The target was an antitoxin from Sphingomonas.

Target sequence: MQSISISEARANMKALVDRVVADKAPVAITRQKGEGAVLISESEWASIEETLYLLQSPANARELLASIAELDAGKGSERDLIEP

Starting antibody Fv, numbered sequentially along each chain: VH: EVQLQESGPSLVKPSQTLSLTCSVTGDVYRVGGWSWIRKFPGNKLEYMGYILYQGITGYHPSLKSRISITRDTSKNQYYLQLNSVTTEDTATYYCASLRGDVWGAGTTVTVSS VL: DIVLTQSPATLSVTPGDSVSLSCRASQSVSNFLHWYQQKSHESPRLLIKYASTRESGIPSRFSGSGSGTDFTLSINSVETEDFGMYFCQQNYQFPWTFGGGTKLEIK

Predicted structure:
Amino acid sequence: MQSISISEARANMKALVDRVVADKAPVAITRQKGEGAVLISESEWASIEETLYLLQSPANARELLASIAELDAGKGSERDLIEP
Amino acid sequence: EVQLQESGPSLVKPSQTLSLTCSVTGDVYRVGGWSWIRKFPGNKLEYMGYILYQGITGYHPSLKSRISITRDTSKNQYYLQLNSVTTEDTATYYCASLRGDVWGAGTTVTVSS
Amino acid sequence: DIVLTQSPATLSVTPGDSVSLSCRASQSVSNFLHWYQQKSHESPRLLIKYASTRESGIPSRFSGSGSGTDFTLSINSVETEDFGMYFCQQNYQFPWTFGGGTKLEIK
């Protein structure tokens, strides 16, 4: 996970939000003292919440892990495919 | 608040592909997963499959060989394709949020010559 | 697949009656059992999630109970707007399944 200081985040907040949304990758905001924070797009957070929702059931968790394995196995060939 | 609306043809011929679109409006960034569900004549409901925002899908095993659920996040649209349809695929098709708290109005599809 | 069996298939009542609708699962679904209402010409509406938690905006006359394989939806003092179809749904194990429904109709 990339990180930036809170001072840099404050100075560049709009560009930082635009980057996080565009890249679909969270950014850690660090402080000189104390716990930092993570900036994440609304859509990525919603997806994490739905994944956790499925994982509450052990049976759903097994099916979800199998689906992830199939997607990861397909990533080497996905460059030419429409995503499901 | 989030709204869902299905669109697509109301009549499809046997052996063709059924293609439906779910359009999402309102707070579109708060929904992380979507479902396709159909209701047959006689009020039987079938959960066809789902897609998560990250592209992970789950398909009903009886449909796995002919179903595809995809998304275009830039348009906030989610798609159902069902290949090689028969009259047994005649149903009302719904898109819904993964948790089932928001549903589209449904679109009735008849498969007939 | 987990089969959900709803009973009775049809329940005829007068407004003001209190009723219970049954859903039995062919194997345990823990509390991953949800209840939907569907009126004529409408989409399903989520009533109860996780066996007993009322969805926001659902009247308090609706309640759910049970876990594992035996579940009940209760409607205390049925109102005229409550007539329609009621479905249970499990999302414990994929494929996720619905019950066959109970029709609540006016006597």

All structures and outcomes here came from computed predictions of the interface, and no affinity was measured.

The first trial combined heavy-chain Val31→Ile/Arg99→Pro with light-chain Asn91→Pro/Tyr92→Phe. On the target, Val31 grazed Ala46, Arg99 formed a salt bridge with Glu50, Asn91 hydrogen-bonded to Tyr53 and Asn60, and Tyr92 lay against Ser57, Pro58 and Ala59. Predicted binding was about the same, so the starting design remained the current lead. The salt bridge and the bond to target Tyr53 disappeared, while the light-chain backbone still bonded to target Ser57 and Asn60. Neither lost bond seemed essential.

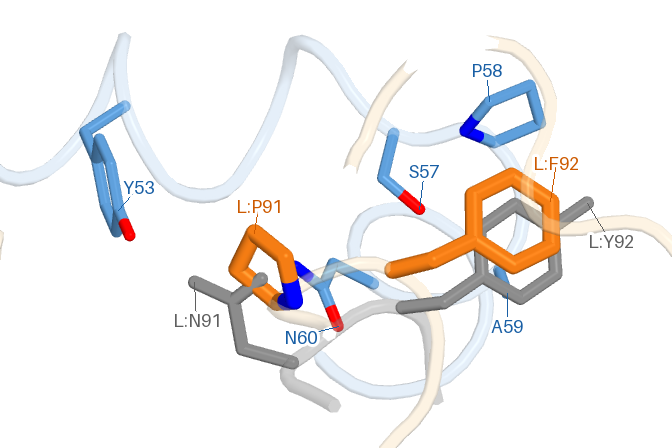
Light-chain Tyr92→Phe/Asn91→Pro near target Tyr53 and Ser57 to Asn60, with old side chains gray, new ones orange and target residues blue. In every panel, a dashed line is a polar contact in that particular model; the description keeps to bonds found in a majority of the models.

The second trial made heavy-chain Gly32→Arg/Gly33→Ser/Tyr53→Ser/Leu98→Ser. Both glycines sat loosely near target Glu50, Tyr53 rested on target Ser43 and Ser47, and Leu98 on target Glu50 and Leu54. The set was expected neither to help nor to hurt. In a shifted pose, the new residues at 32 and 33 hydrogen-bonded to target Glu50 and the one at 53 to target Ser47, but position 98 lost contact. Polar gains may have offset lost packing.

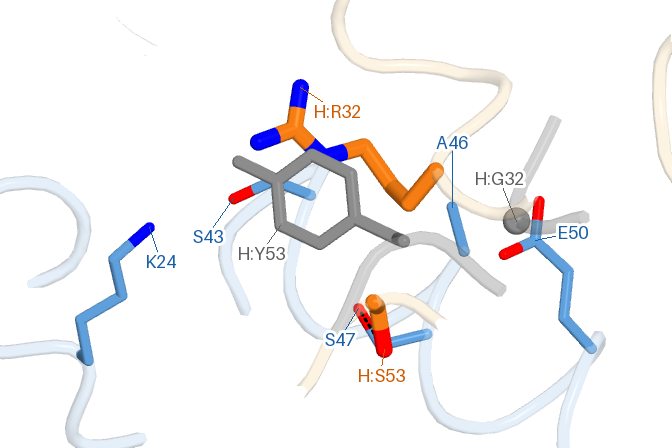
Heavy-chain Gly32→Arg/Tyr53→Ser beside target Ser43, Ala46, Ser47 and Glu50.

Next came heavy-chain Gly32→Arg/Arg99→Lys, replacing a glycine that skimmed the target and the arginine paired with target Glu50. Again, predicted binding hardly moved. Arg32 met target Ala46, and Lys99 formed a salt bridge with target Glu49 instead, apparently trading one acidic partner for its neighbor.

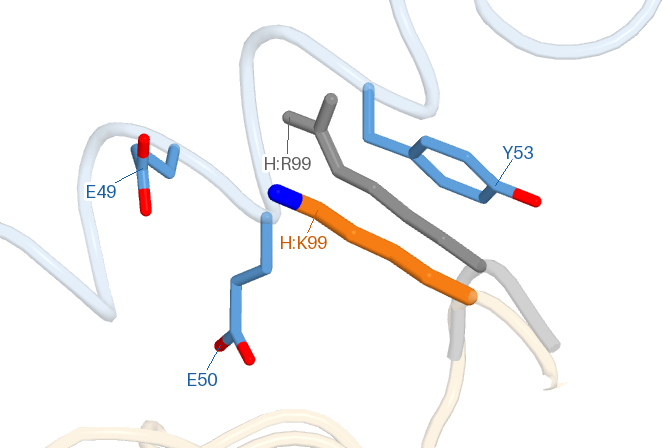
Heavy-chain Arg99→Lys with target Glu49, Glu50 and Tyr53.

The fourth trial paired heavy-chain Tyr53→Ile with light-chain Phe32→Leu. The tyrosine had touched target Ser43 and Ser47, and the phenylalanine target Gln56 and Ser57. This pair was predicted to boost binding and became the current lead. Leu32 kept the same partners, while Ile53 settled against target Ala46, Ser47 and Glu50. The heavy-chain backbone at 33 and 53 now hydrogen-bonded to that glutamate. A smaller side chain may have let the loops approach, although neither mutation was tested alone.

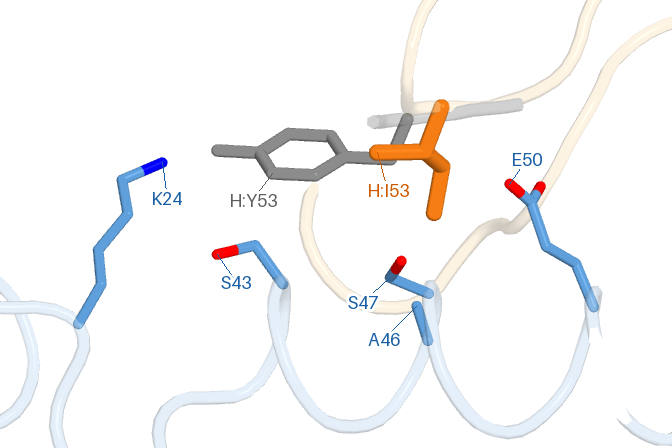
Heavy-chain Tyr53→Ile near target Ser43, Ala46, Ser47 and Glu50.

The fifth trial introduced heavy-chain Tyr50→Trp/Leu52→Val/Gly55→Ile/Leu98→Tyr. Tyr50 and Gly55 had no stable contact in the current lead, Leu52 touched target Glu50 and Leu54, and Leu98 touched target Tyr53. Together the mutations were expected to help, and all four were carried forward. Trp50 reached target Leu54, Ile55 reached target Leu71 and Leu81, and Tyr98 covered target Glu50 and Tyr53. Val52 stayed on target Glu50, which gained a backbone bond from heavy-chain Gly32. Burying more nonpolar surface plausibly contributed.

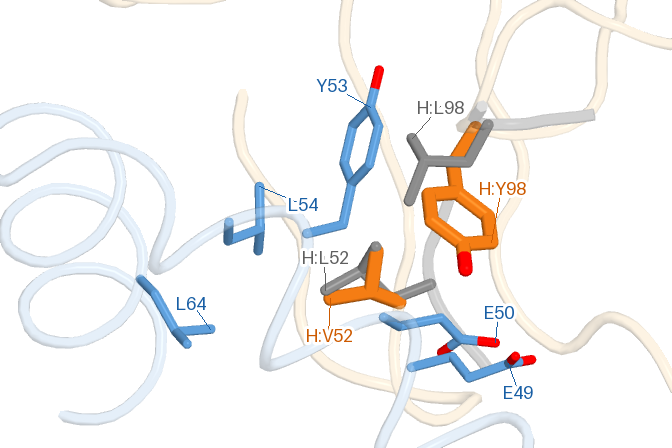
Heavy-chain Leu98→Tyr/Leu52→Val around target Glu50, Tyr53 and Leu54.

Heavy-chain Gly33→Val/Ile53→Thr then altered two residues whose backbones bonded to target Glu50. Binding was predicted to diminish sharply, and the pair was dropped. No reliable binding pose emerged, so there were no contacts to explain the result. Crowding by a branched valine was one possibility.

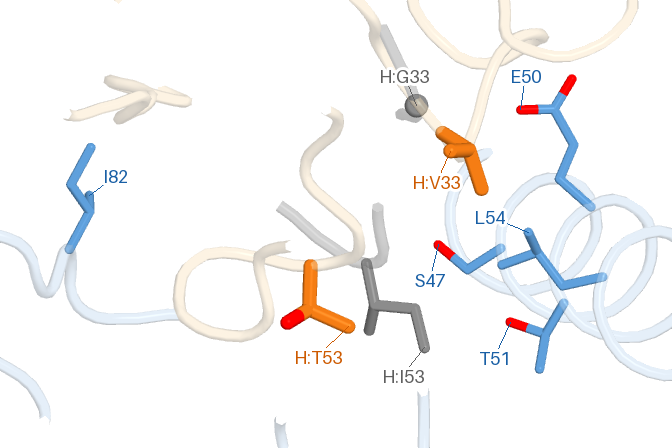
Heavy-chain Gly33→Val/Ile53→Thr with target Ser47, Glu50, Thr51 and Leu54.

The seventh trial combined heavy-chain Trp50→Tyr/Gln54→Tyr with light-chain Phe94→Leu. Trp50 lay on target Leu54, Gln54 had no lasting partner, and Phe94 touched target Glu63. A predicted boost in binding made this the current lead. Tyr50 and Leu94 preserved their predecessors' contacts, while Tyr54 packed against target Ser43 and Ser47 and hydrogen-bonded to the Ser43 backbone. Heavy-chain Ile53 also gained target Thr51 and Leu64. Tyrosine, with a flat ring and a polar tip, likely suited this serine-lined patch, though the gain belonged to all three mutations together.

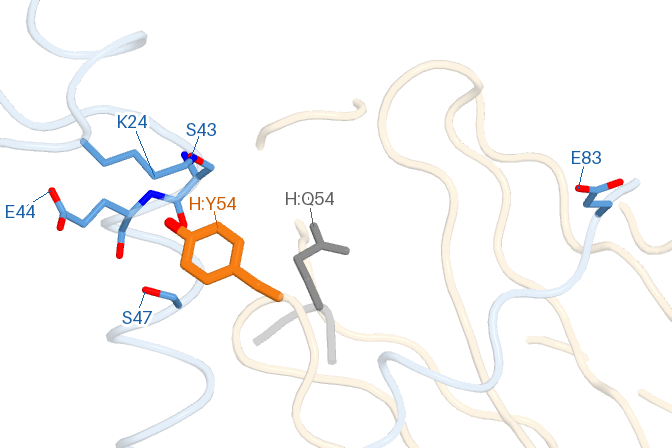
Heavy-chain Gln54→Tyr beside target Ser43, Glu44 and Ser47.

The eighth trial made heavy-chain Ile53→Val/Tyr98→Leu and light-chain Tyr50→Arg/Tyr92→Thr. On the target, Ile53 contacted Glu50, Thr51 and Leu64, Tyr98 covered Glu50 and Tyr53, Tyr50 bonded to Gln56, and Tyr92 spanned Ser57 to Ala59. The combination was expected to hurt badly and was set aside. Leu98 still packed, but Val53 and Arg50 only brushed the target, and Thr92 kept just its backbone bond. Weakening both chains' contacts at once probably accounted for the loss.

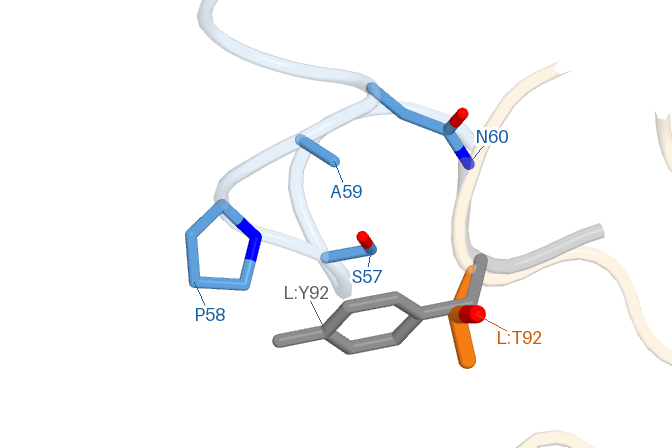
Light-chain Tyr92→Thr against target Ser57, Pro58, Ala59 and Asn60.

In the ninth trial, heavy-chain Tyr50→Ile/Ile55→Val/Thr57→Ser accompanied light-chain Tyr92→Phe. Tyr50 rested on target Leu54, Ile55 and Thr57 made only glancing contacts, and Tyr92 covered target Ser57 to Ala59. Predicted binding fell steeply, leaving the current lead in place. The pose moved, Ile50 lost contact, and Phe92 retained only target Ser57, although heavy-chain Ser57 found target Glu78. Since Phe92 had been tolerated in the first trial, the shorter reach of Ile50 was a plausible suspect.

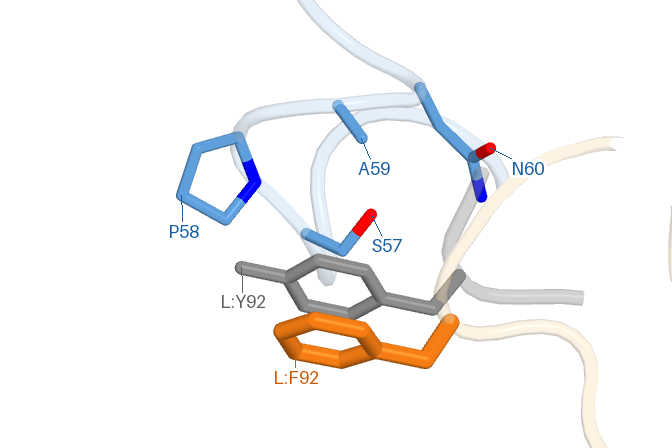
Light-chain Tyr92→Phe alongside target Ser57 to Asn60.

Heavy-chain Arg30→Phe/Val52→Ile with light-chain Asn91→Leu followed. Arg30 skimmed target Glu42 and Ala46, Val52 sat on target Glu50, and Asn91 bonded to target Tyr53 and Asn60. These mutations were predicted to diminish binding greatly and were not kept. Phe30, Ile52 and Leu91 found target Lys24, Thr51 and Leu54, respectively, but the antibody shifted and heavy-chain Gly32 and Gly33 released target Glu50. The new packing apparently could not replace those backbone bonds.

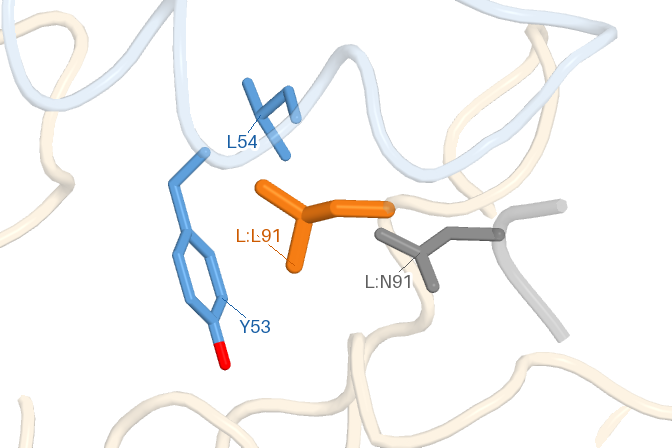
Light-chain Asn91→Leu near target Tyr53 and Leu54.

The eleventh trial joined heavy-chain Tyr50→Ile/Val52→Trp/Tyr54→Pro to light-chain Leu94→Tyr. The old residues touched target Leu54, Glu50, the Ser43/Ser47 patch and Glu63, in that order. The set was expected to hurt considerably and was discarded. In an altered pose, Trp52 spread across target Glu50, Tyr53 and Leu54, and Tyr94 met target Ile82, but Ile50 and Pro54 had no stable partners. Added bulk seemingly did not compensate for two missing tyrosines.

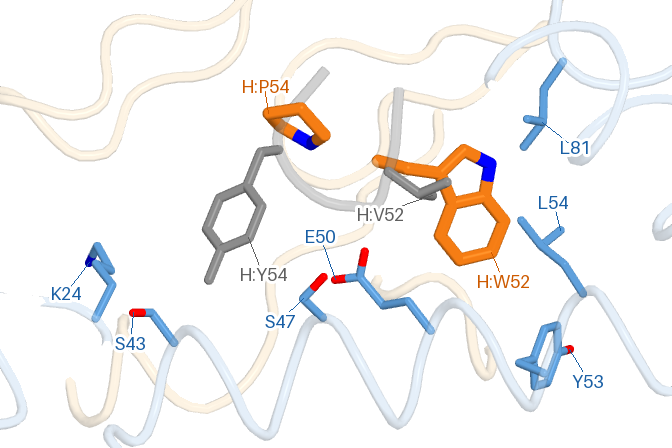
Heavy-chain Val52→Trp/Tyr54→Pro with target Ser43, Ser47, Glu50, Tyr53 and Leu54.

The twelfth trial was heavy-chain Tyr54→Trp/Ile55→Asp. Tyr54 held the target's serine patch, while Ile55 grazed target Leu71 and Ser77. A large drop in binding was predicted, so the current lead stood. The pose shifted, Trp54 only skimmed target Leu71, Asp55 made no lasting contact, and both glycine bonds to target Glu50 vanished. An aromatic ring alone may not have sufficed at 54, and aspartate may have been unwelcome near this acidic target.

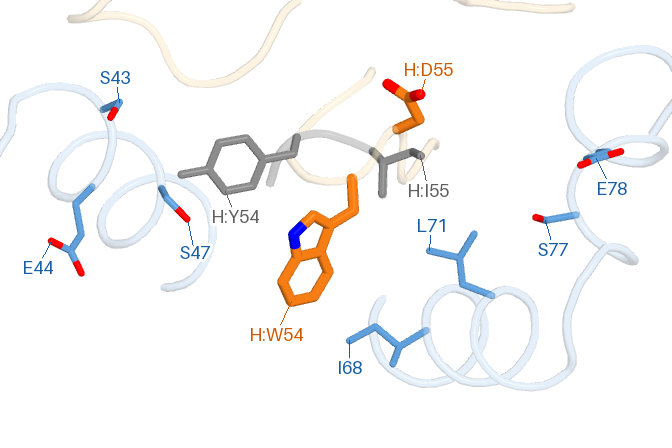
Heavy-chain Tyr54→Trp/Ile55→Asp with target Ser43, Ser47, Leu71 and Ser77.

Then came heavy-chain Tyr54→Ser/Tyr98→Phe with light-chain Leu32→Phe. Tyr54 engaged target Ser43 and Ser47, Tyr98 target Glu50 and Tyr53, and Leu32 target Gln56 and Ser57. This trio was expected to hurt substantially and was not adopted. Both phenylalanines preserved the earlier packing, but Ser54 left the serine patch, and heavy-chain Gly33 and Ile53 lost their bonds to target Glu50. Serine offered a hydroxyl but probably lacked the reach, and a restored salt bridge from heavy-chain Arg99 did not rescue the design.

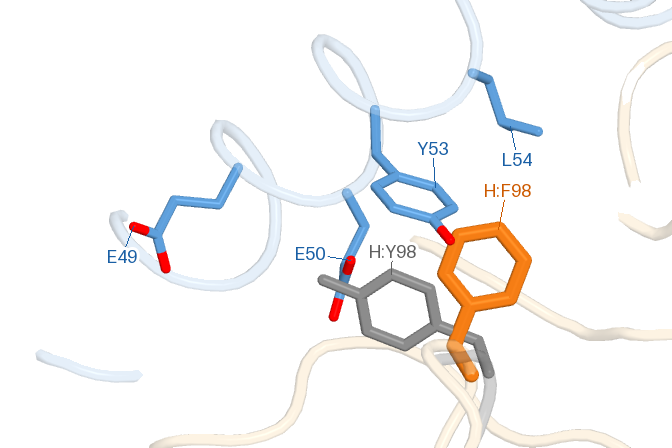
Heavy-chain Tyr98→Phe near target Glu49, Glu50, Tyr53 and Leu54.

The fourteenth trial made heavy-chain Ile53→Tyr and light-chain Leu32→Tyr/Asn91→Val/Leu94→Val. On the target, Ile53 touched Glu50, Thr51 and Leu64, Leu32 touched Gln56 and Ser57, Asn91 bonded to Tyr53 and Asn60, and Leu94 met Glu63. Binding was predicted to diminish severely, and the current lead was retained. Without a dependable pose, the cause could not be traced, particularly as the starting design had accommodated tyrosine at heavy-chain 53.

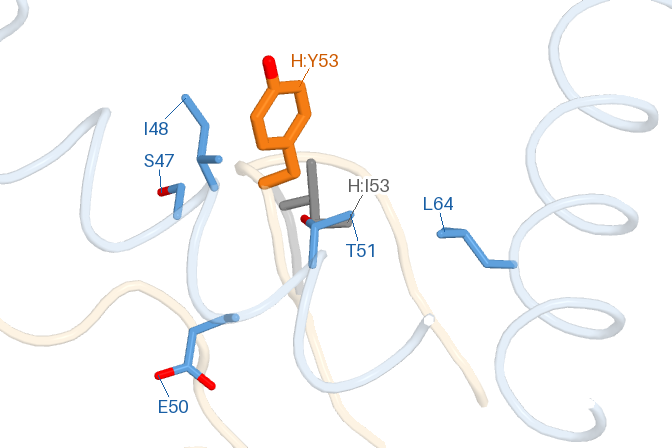
Heavy-chain Ile53→Tyr with target Ser47, Glu50, Thr51 and Leu64.

The fifteenth trial, heavy-chain Gly33→Phe/Tyr54→Thr, changed a backbone partner of target Glu50 and the tyrosine on target Ser43 and Ser47. The pair was expected to hurt greatly and was left behind. Phe33 kept the backbone bond and added packing on target Glu50, Tyr53 and Leu54. However, Thr54 lost contact, and heavy-chain Ile53 came away from target Thr51 and Leu64. That separation could have reflected the added bulk, the missing tyrosine or both.

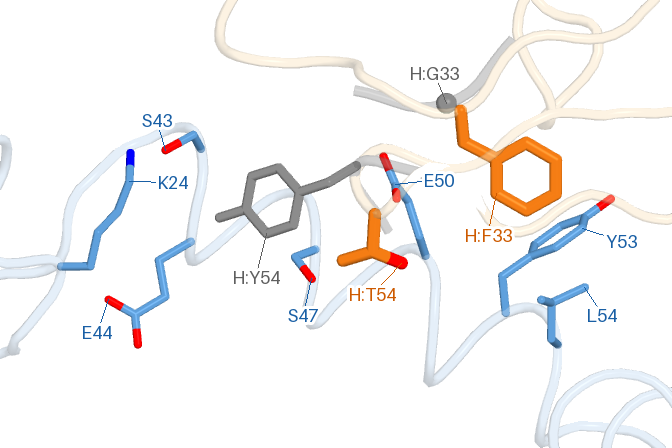
Heavy-chain Tyr54→Thr/Gly33→Phe with target Ser43, Ser47, Glu50, Tyr53 and Leu54.

The best design was the one from the seventh trial, carrying heavy-chain Leu52→Val/Tyr53→Ile/Gln54→Tyr/Gly55→Ile/Leu98→Tyr and light-chain Phe32→Leu/Phe94→Leu. It was predicted to bind far better than the start, with a confidently modelled interface.

Its sequence was: VH: EVQLQESGPSLVKPSQTLSLTCSVTGDVYRVGGWSWIRKFPGNKLEYMGYIVIYIITGYHPSLKSRISITRDTSKNQYYLQLNSVTTEDTATYYCASYRGDVWGAGTTVTVSS VL: DIVLTQSPATLSVTPGDSVSLSCRASQSVSNLLHWYQQKSHESPRLLIKYASTRESGIPSRFSGSGSGTDFTLSINSVETEDFGMYFCQQNYQLPWTFGGGTKLEIK

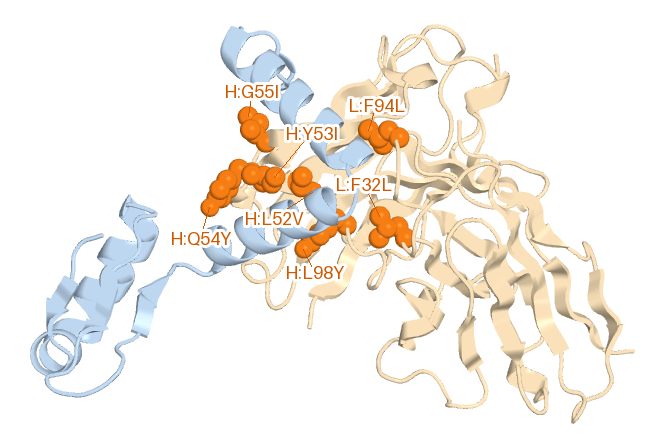
The whole final complex, with the target pale blue, the antibody pale orange and side chains that differ from the start as orange spheres.

The predictions favored a heavy chain fitted closely around target Glu50, with backbone hydrogen bonds from Gly32, Gly33 and Ile53. A salt bridge from heavy-chain 99 appeared dispensable. They also favored compact nonpolar residues at heavy-chain 52 and 53, with isoleucine reaching target Thr51 and Leu64, and tyrosines at heavy-chain 54 for target Ser43 and Ser47, at 50 for target Leu54, and at 98 for target Glu50 and Tyr53.

On the light chain, the favored design covered target Gln56 to Ala59 with Leu32, Tyr50 and Tyr92, hydrogen-bonded to target Asn60 through Asn91 and Trp96, and placed Leu94 against target Glu63.

In the heavy chain, the predictions argued against replacing Tyr54, losing the aromatic ring at 50, shortening Ile53, or putting bulky nonpolar residues at 33. Each warning came from combined mutations, but the broader pattern was that extra packing did not pay when it came at the expense of the fit around target Glu50 and the nearby serines.